A phenylalanine on one of the target's strands sits at the heart of this site, with side chains from two binder helices gathered around it. The target is a class I SAM-dependent methyltransferase from Roseateles, or possibly one domain of it.

Target sequence: MATTTLDLGCGPNPQNPYNADEVYGLDIRQLDNPRIRSADLFVQPIPGPDCEFDFITAFHFIEHLPRVLYVDGRTIFPFVRLMSEVYRKLKPGGIFMSATPNFPHPQAWQDPTHVNIITAETFPVYFAGPDPTARIYGFSGGFEMVKQEQRAHVLFSELRRPLTS

The starting design, a 71-residue minibinder: SKLTAIKQLYEALKDEDNRQEFLKNQGFSYMYRLQRNMPDDDDDDDDKEFEEYIGEILAILFDELQRQRHR

Backbone model:
Amino acid sequence: MATTTLDLGCGPNPQNPYNADEVYGLDIRQLDNPRIRSADLFVQPIPGPDCEFDFITAFHFIEHLPRVLYVDGRTIFPFVRLMSEVYRKLKPGGIFMSATPNFPHPQAWQDPTHVNIITAETFPVYFAGPDPTARIYGFSGGFEMVKQEQRAHVLFSELRRPLTS
Amino acid sequence: SKLTAIKQLYEALKDEDNRQEFLKNQGFSYMYRLQRNMPDDDDDDDDKEFEEYIGEILAILFDELQRQRHR
């Protein structure tokens, strides 16, 4: 079976860190590439069916997600919502990897569009384990932490959708 | 040697055009796989230095990816 990856907020060059057979991207812009679809992930779902990808990645993307947004008089939680979408879109056993600037490095804060500060506790506490805390905000998944590393100012977080899900 | 090669790569990536071309050819992805596949081995100074260069290159490339993705 051909393996597939989806790179969120990919720009013109979707990345393929797990060496999947087929590389797809998602970006808010309409790019002239049939493997790159367009969506505003602050408010729109990831297009396509459940359990579609072996890998999903996000580089310099997660830190831009508003934590709270009001849309048409309703409160939504775009970061929590996207993490639920990532869980839904991964195959059981699939991997999500996030690379963000790490708190408290200035690069986590200095960009005026960095509205989602990520710490080493964000993914393990809120999105992983048997009772992820983000469920109180409507998170509909449950990841396993695979690995988390800091390299210079970058936090790499790797999560798995469990095989038995 | 692999240490010599990665030091040469690090120096080459100080140039913006080289960073952009390397990213176009899945360079960040390659470096991430290299890091992820490193054995957990603290007792060889050359392997430790090699891993440190991988991390520095990943950070340089991560910053370059930001410039390509904010439109």

All structures and binding effects here are model predictions, and experiments could tell a different story.

That phenylalanine is target F156, initially contacted by binder F28 and Y32 from helix 3 and L58 from helix 4. Helix 3 also follows the target loop around N16, while helix 4 reaches target F59, H60 and H153. Mutations always refer to the binder.

## Design 1: R36Y/A59R

Predicted binding after R36Y/A59R is sharply reduced from the start. Binder R36, on helix 3, lies against target Y18 and forms a salt bridge with target E158, which tyrosine cannot replace. Binder A59, on helix 4, grazes target R151 through V154, where arginine would add bulk and positive charge. The variant cannot be placed reliably, so both explanations remain inferences.

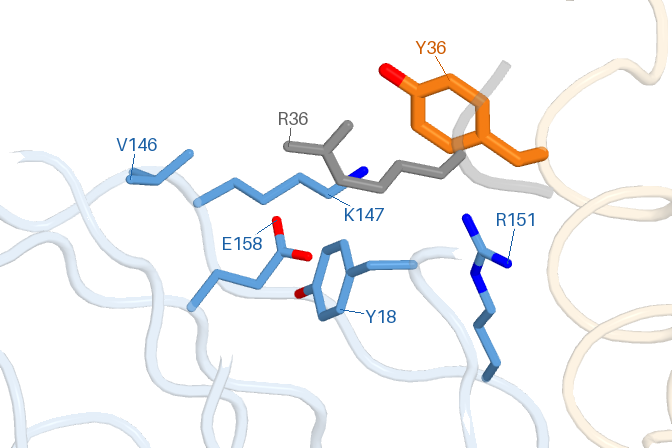
R36Y near target Y18, K147 and E158, with the old side chain gray, the new one orange and target residues blue. Here and below, any dashes link polar atoms that lie close in one sampled model; a bond that most other predictions lack is treated as absent in the text.

## Design 2: Q35Y/A59H

Q35Y/A59H is flagged for a predicted loss of affinity. On helix 3, tyrosine stays against target R151 but hydrogen-bonds to target E149 instead. The histidine meets target H153, while binder D63 loses its hydrogen bond to that residue and binder F28 leaves target F156. The larger rings may displace useful neighbors.

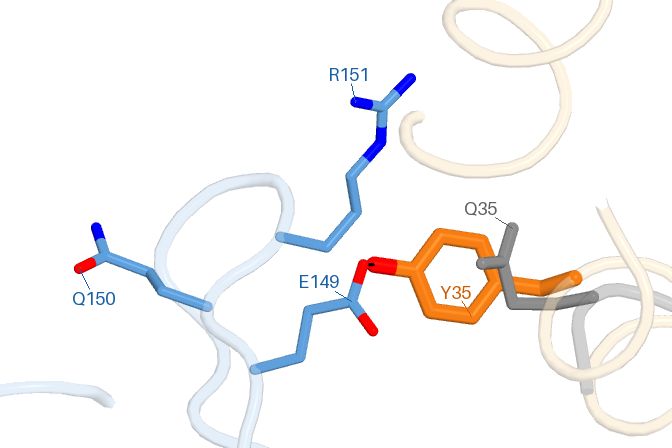
Q35Y with target E149, Q150 and R151.

## Design 3: E51K/A59G

Consider E51K/A59G: predicted affinity is about level with the starting design, which stays in place. Lysine gives up the salt bridge from binder E51, on helix 4, to target R151 and finds no lasting partner. Glycine remains at the fringe of target A152 through V154. The bridge seems dispensable, unless glycine offsets its loss.

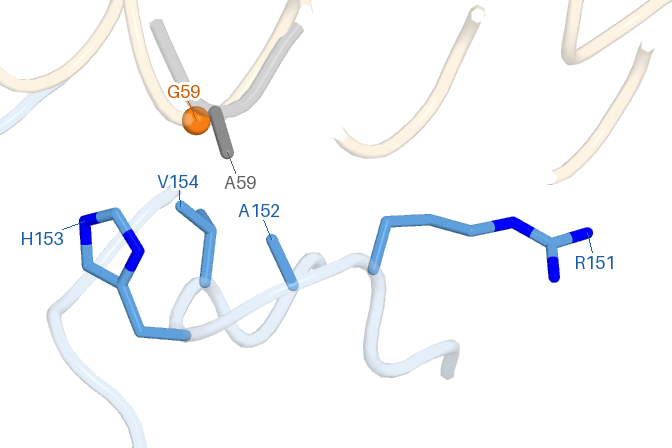
A59G beside target R151, A152, H153 and V154.

## Design 4: F28I/A59G

After F28I/A59G, modelled binding improves, and both mutations carry forward. Binder F28 lay against target F59 and F156. Isoleucine keeps F59, contacts target Q15 and hydrogen-bonds to it through its own backbone, while binder G59 has no stable contact.

The binder shifts, bringing its L23 and Q26 to target Q15 but losing the hydrogen bond from its Q35 to target R151. A smaller hydrophobe at 28 may let it settle against the loop, though neither mutation is tested alone.

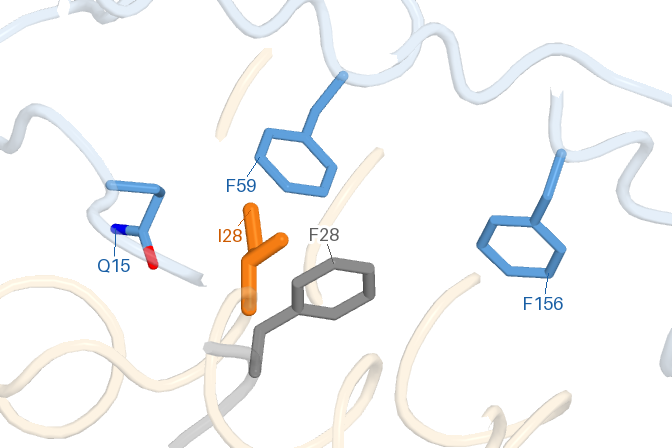
F28I among target Q15, F59 and F156.

## Design 5: R36N/F62N

A large predicted affinity loss marks R36N/F62N, and no dependable pose emerges. Asparagine at 36 cannot keep the salt bridge to target E158. On helix 4, binder F62 rests against target F59 and H60, rings that a short polar side chain would cover poorly. Either change could be responsible.

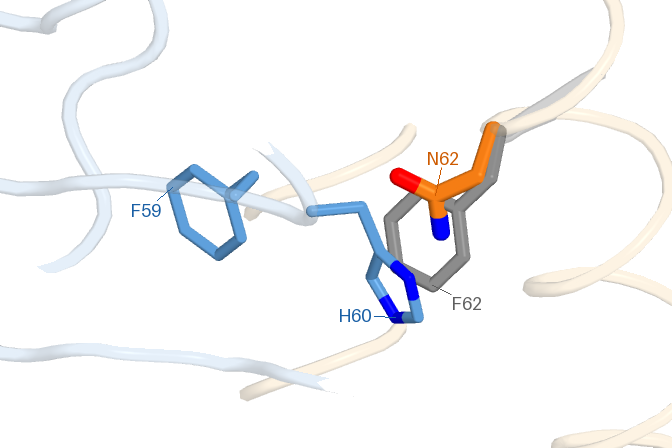
F62N with target F59 and H60, the variant overlaid on the earlier design's pose.

## Design 6: Q35M

With Q35M, predicted affinity rises above the best design so far, and the mutation is kept. Methionine touches target R151 and F156, just as glutamine did. A flexible nonpolar chain probably suits the aromatic ring and the arginine's aliphatic stem better than an amide does. Elsewhere, binder R33 gains a hydrogen bond to the backbone of target N16, and binder E51 trades its salt bridge for one to the backbone of target A152.

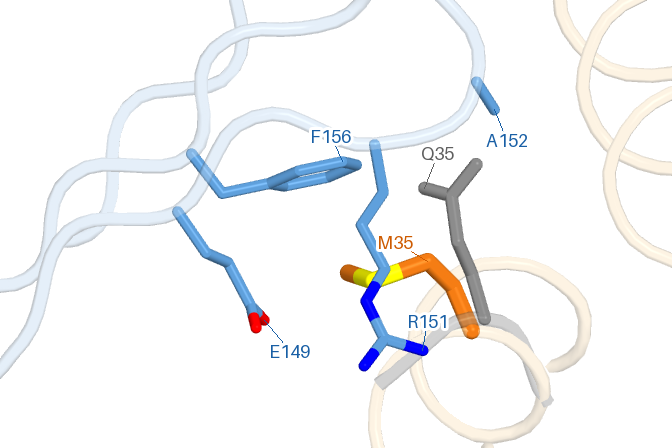
Q35M near target E149, R151, A152 and F156.

## Design 7: S29Q/L65M

Binding after S29Q/L65M is computed to be much weaker. Binder S29, on helix 3, hydrogen-bonds to target Q15 and the N16 backbone. Glutamine keeps the N16 bond and reaches target N19 but loses Q15, and binder Q26 loses much of its hold on the loop. Position 65, on helix 4, only brushes target F59 with either side chain, so crowding at 29 is the likelier cause.

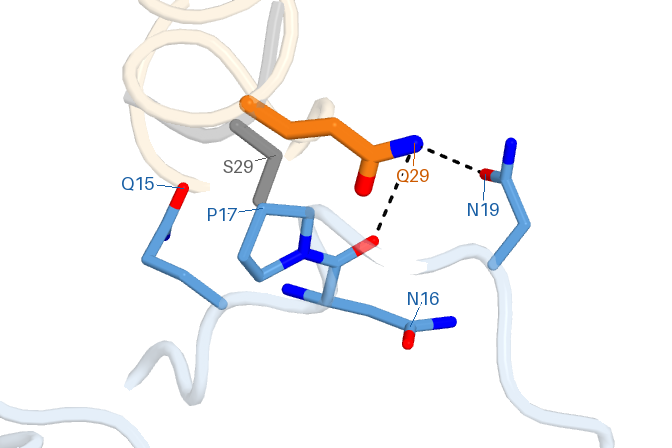
S29Q along target Q15, N16, P17 and N19.

## Design 8: I28F/R36H

I28F/R36H carries a predicted drop in affinity. The restored phenylalanine regains target F156 but leaves target Q15, and as the pose shifts, binder L23 and Q26 also lose contacts with Q15. Histidine exchanges the salt bridge to target E158 for hydrogen bonds to target K147 and E149. This fits a preference for isoleucine at 28, but the lost charge could matter too.

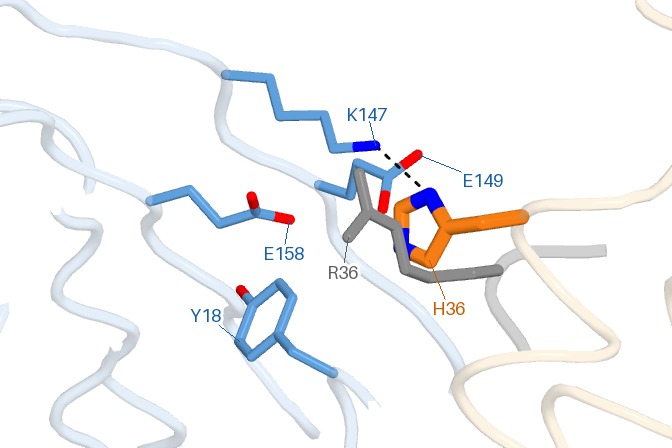
R36H with target Y18, K147, E149 and E158.

## Design 9: S29A

Taking S29A alone, predicted affinity neither rises nor falls appreciably, and serine stays. Alanine loses the hydroxyl's hydrogen bonds but keeps a backbone bond to target Q15 and contact with target P17. Alongside the glutamine variant, this suggests that small size matters more here than polarity.

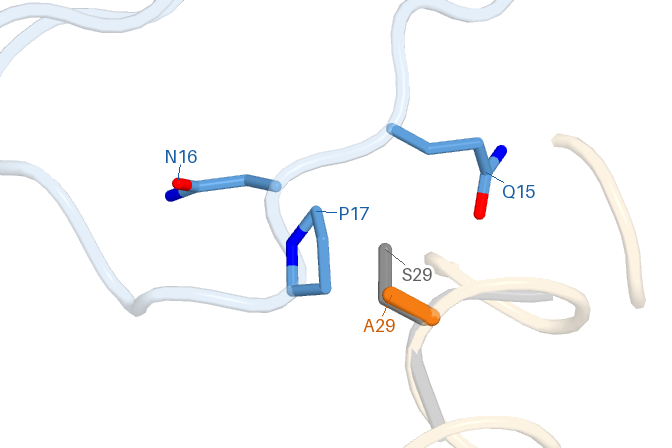
S29A beside target Q15, N16 and P17.

## Design 10: Y32W/R36K

Modelled binding after Y32W/R36K is essentially unchanged, and the pair is not adopted. Tryptophan covers target P17, M97 and F156 as tyrosine did, adding target Y18 but losing target F59 and a hydrogen bond to target E158. Lysine preserves the salt bridge to E158. Keeping an aromatic ring and a positive charge may be enough here.

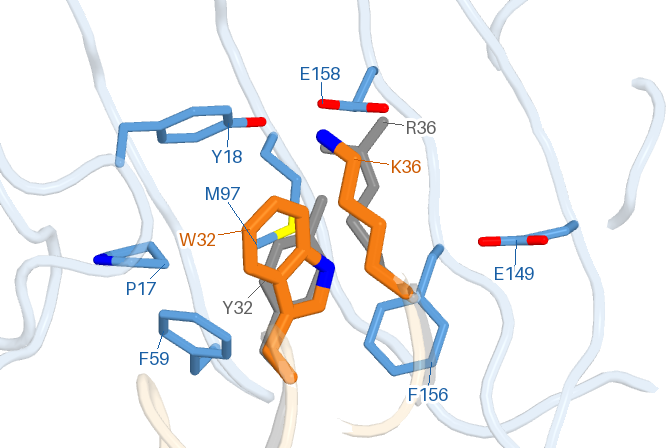
Y32W/R36K among target P17, Y18, M97, F156 and E158.

## Design 11: F62M/Q66G

F62M/Q66G registers a predicted affinity gain, and both mutations join the best design so far. Methionine keeps the phenylalanine's contacts with target F59 and H60, extends to target A99, T100 and V154, and makes a backbone hydrogen bond to H60. Binder Q66, a turn further along helix 4, only skimmed target H64 and T113, and glycine skims target H60.

The pose shifts, drawing binder S29, Y32 and R33 against target N16, Y18 and P17, respectively, while binder I28 loses its hydrogen bond to target Q15. A flexible chain at 62 and extra room at 66 could each contribute.

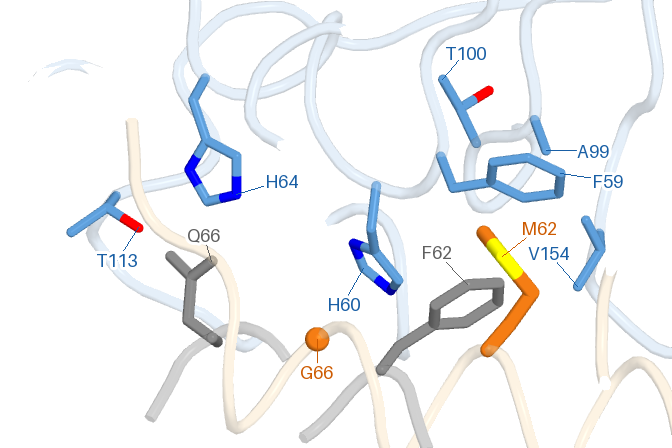
F62M/Q66G with target F59, H60, H64, A99, T100 and V154.

## Design 12: Q26H

Next comes Q26H, whose predicted affinity falls far below the best design so far. Binder Q26, in the loop before helix 3, hydrogen-bonds to the backbone of target P14 and N16 and lies against target Q15 and N16. Histidine makes only glancing contact, and binder L23 and S29 lose their backbone bonds to target Q15. Glutamine's flexible amide appears to anchor this whole stretch in a way the ring cannot.

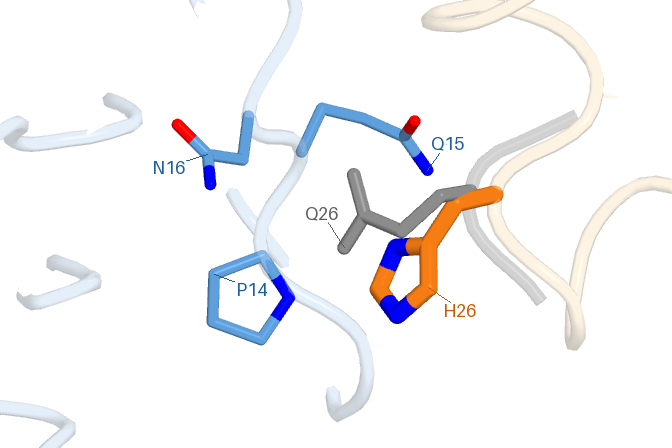
Q26H at target P14, Q15 and N16.

## Design 13: L23P/D63R

Expected binding after L23P/D63R is greatly reduced. Proline keeps the backbone hydrogen bond from position 23 to target Q15, though it could strain helix 2. On helix 4, arginine loses the hydrogen bond from binder D63 to target H153, and neighboring M62 loses target T100. Binder Y32 also loses its bond to target E158. The contacts do not settle which mutation matters more.

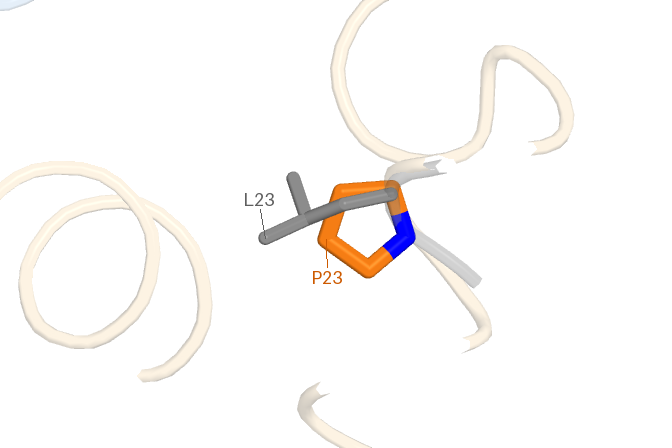
L23P, with no target residue near enough to be drawn.

## Design 14: R33F/R36E

The flag on R33F/R36E is a large predicted affinity loss. Binder R33, on helix 3, hydrogen-bonds to the backbone of target N16 and P17, whereas phenylalanine has no donor in its side chain and makes no steady contact. Glutamate at 36 abandons target E158 and pairs with target K147, but sits near the like-charged target E149. The new bridge seems a poor substitute for what the arginines provided.

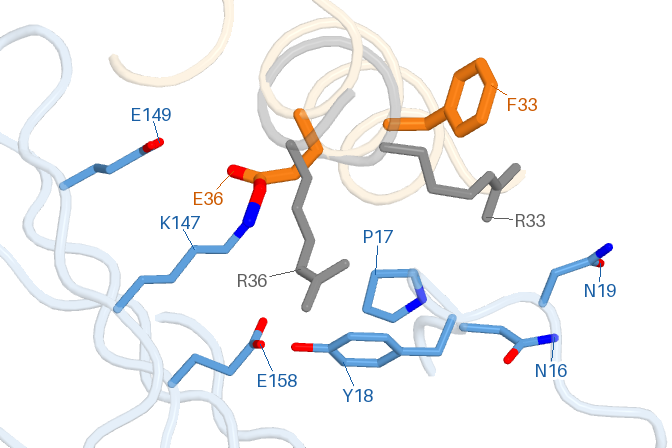
R33F/R36E near target N16, P17, N19, K147, E149 and E158.

## Design 15: I28Q/G55E

For I28Q/G55E, computed affinity is much lower than in the best design so far. Glutamine retains target Q15 but loses the hydrophobic contact with target F59. On helix 4, glutamate replaces a glycine that hardly met the target, pressing against target A152 and H153 and hydrogen-bonding to the latter. The pose shifts, and binder L23 and S29 lose hydrogen bonds to the target loop. Polarity at 28 or bulk at 55 may unseat the binder.

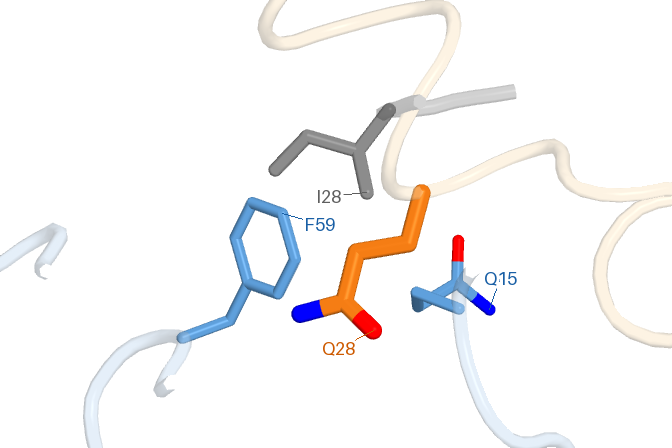
I28Q with target Q15 and F59.

## Design 16: R33E/R71V

Predicted binding after R33E/R71V drops steeply. Glutamate hydrogen-bonds to target N19 but cannot donate to the backbone carbonyls of target N16 and P17. At the binder's C terminus, R71 forms a salt bridge with target D40 and a backbone-to-backbone hydrogen bond with target I28. Valine loses both, touching target F42, F61 and H64. Each mutation removes an arginine's polar contacts, so either may explain the result.

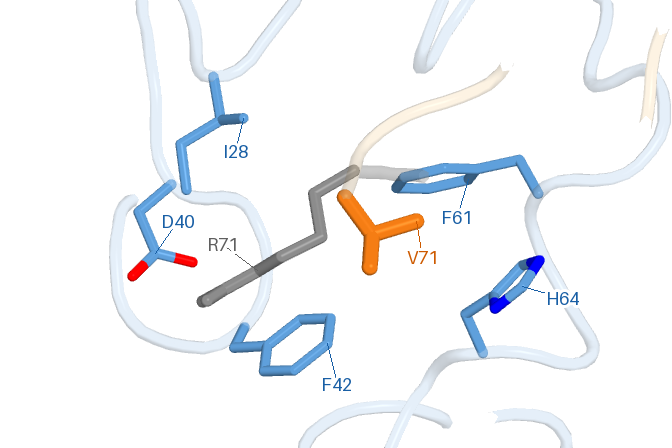
R71V among target I28, D40, F42, F61 and H64.

## What the target asks for

The best design overall is design 11, which carries F28I/Q35M/A59G/F62M/Q66G. It is predicted to bind far better than the start, with a confidently modelled interface.

Final sequence: SKLTAIKQLYEALKDEDNRQEFLKNQGISYMYRLMRNMPDDDDDDDDKEFEEYIGEILGILMDELGRQRHR

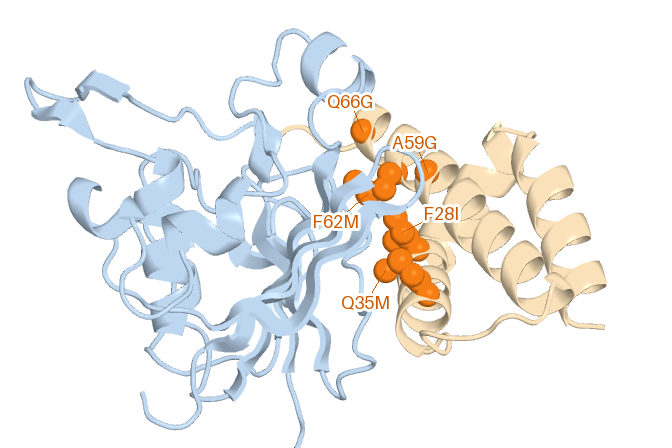
The final complex, with the target pale blue, the binder pale orange and side chains that differ from the start as orange spheres.

Along the target loop from P14 to N19, the predictions favor glutamine at binder position 26, serine or alanine at 29, and arginine at 33 to reach the backbone. Over the nonpolar surface around target F59 and F156, they favor isoleucine at binder position 28, tyrosine or tryptophan at 32, and methionine at 35 and 62. Binder L58 and R69, which meet target F156 and D7 respectively, are untested.

The favored designs also keep a positive charge at binder position 36 for target E158, aspartate at 63 for target H153, arginine at 71 for target D40, and small residues at 55, 59 and 66. Only the preferences at 26 and 35 and the tolerance for alanine at 29 rest on single mutations.

The predictions argue against histidine at binder position 26 and, less directly, against bulk at 29, 55 or 59, polar residues at 28 or 62, and losing the positive charges at 33, 36 and 71.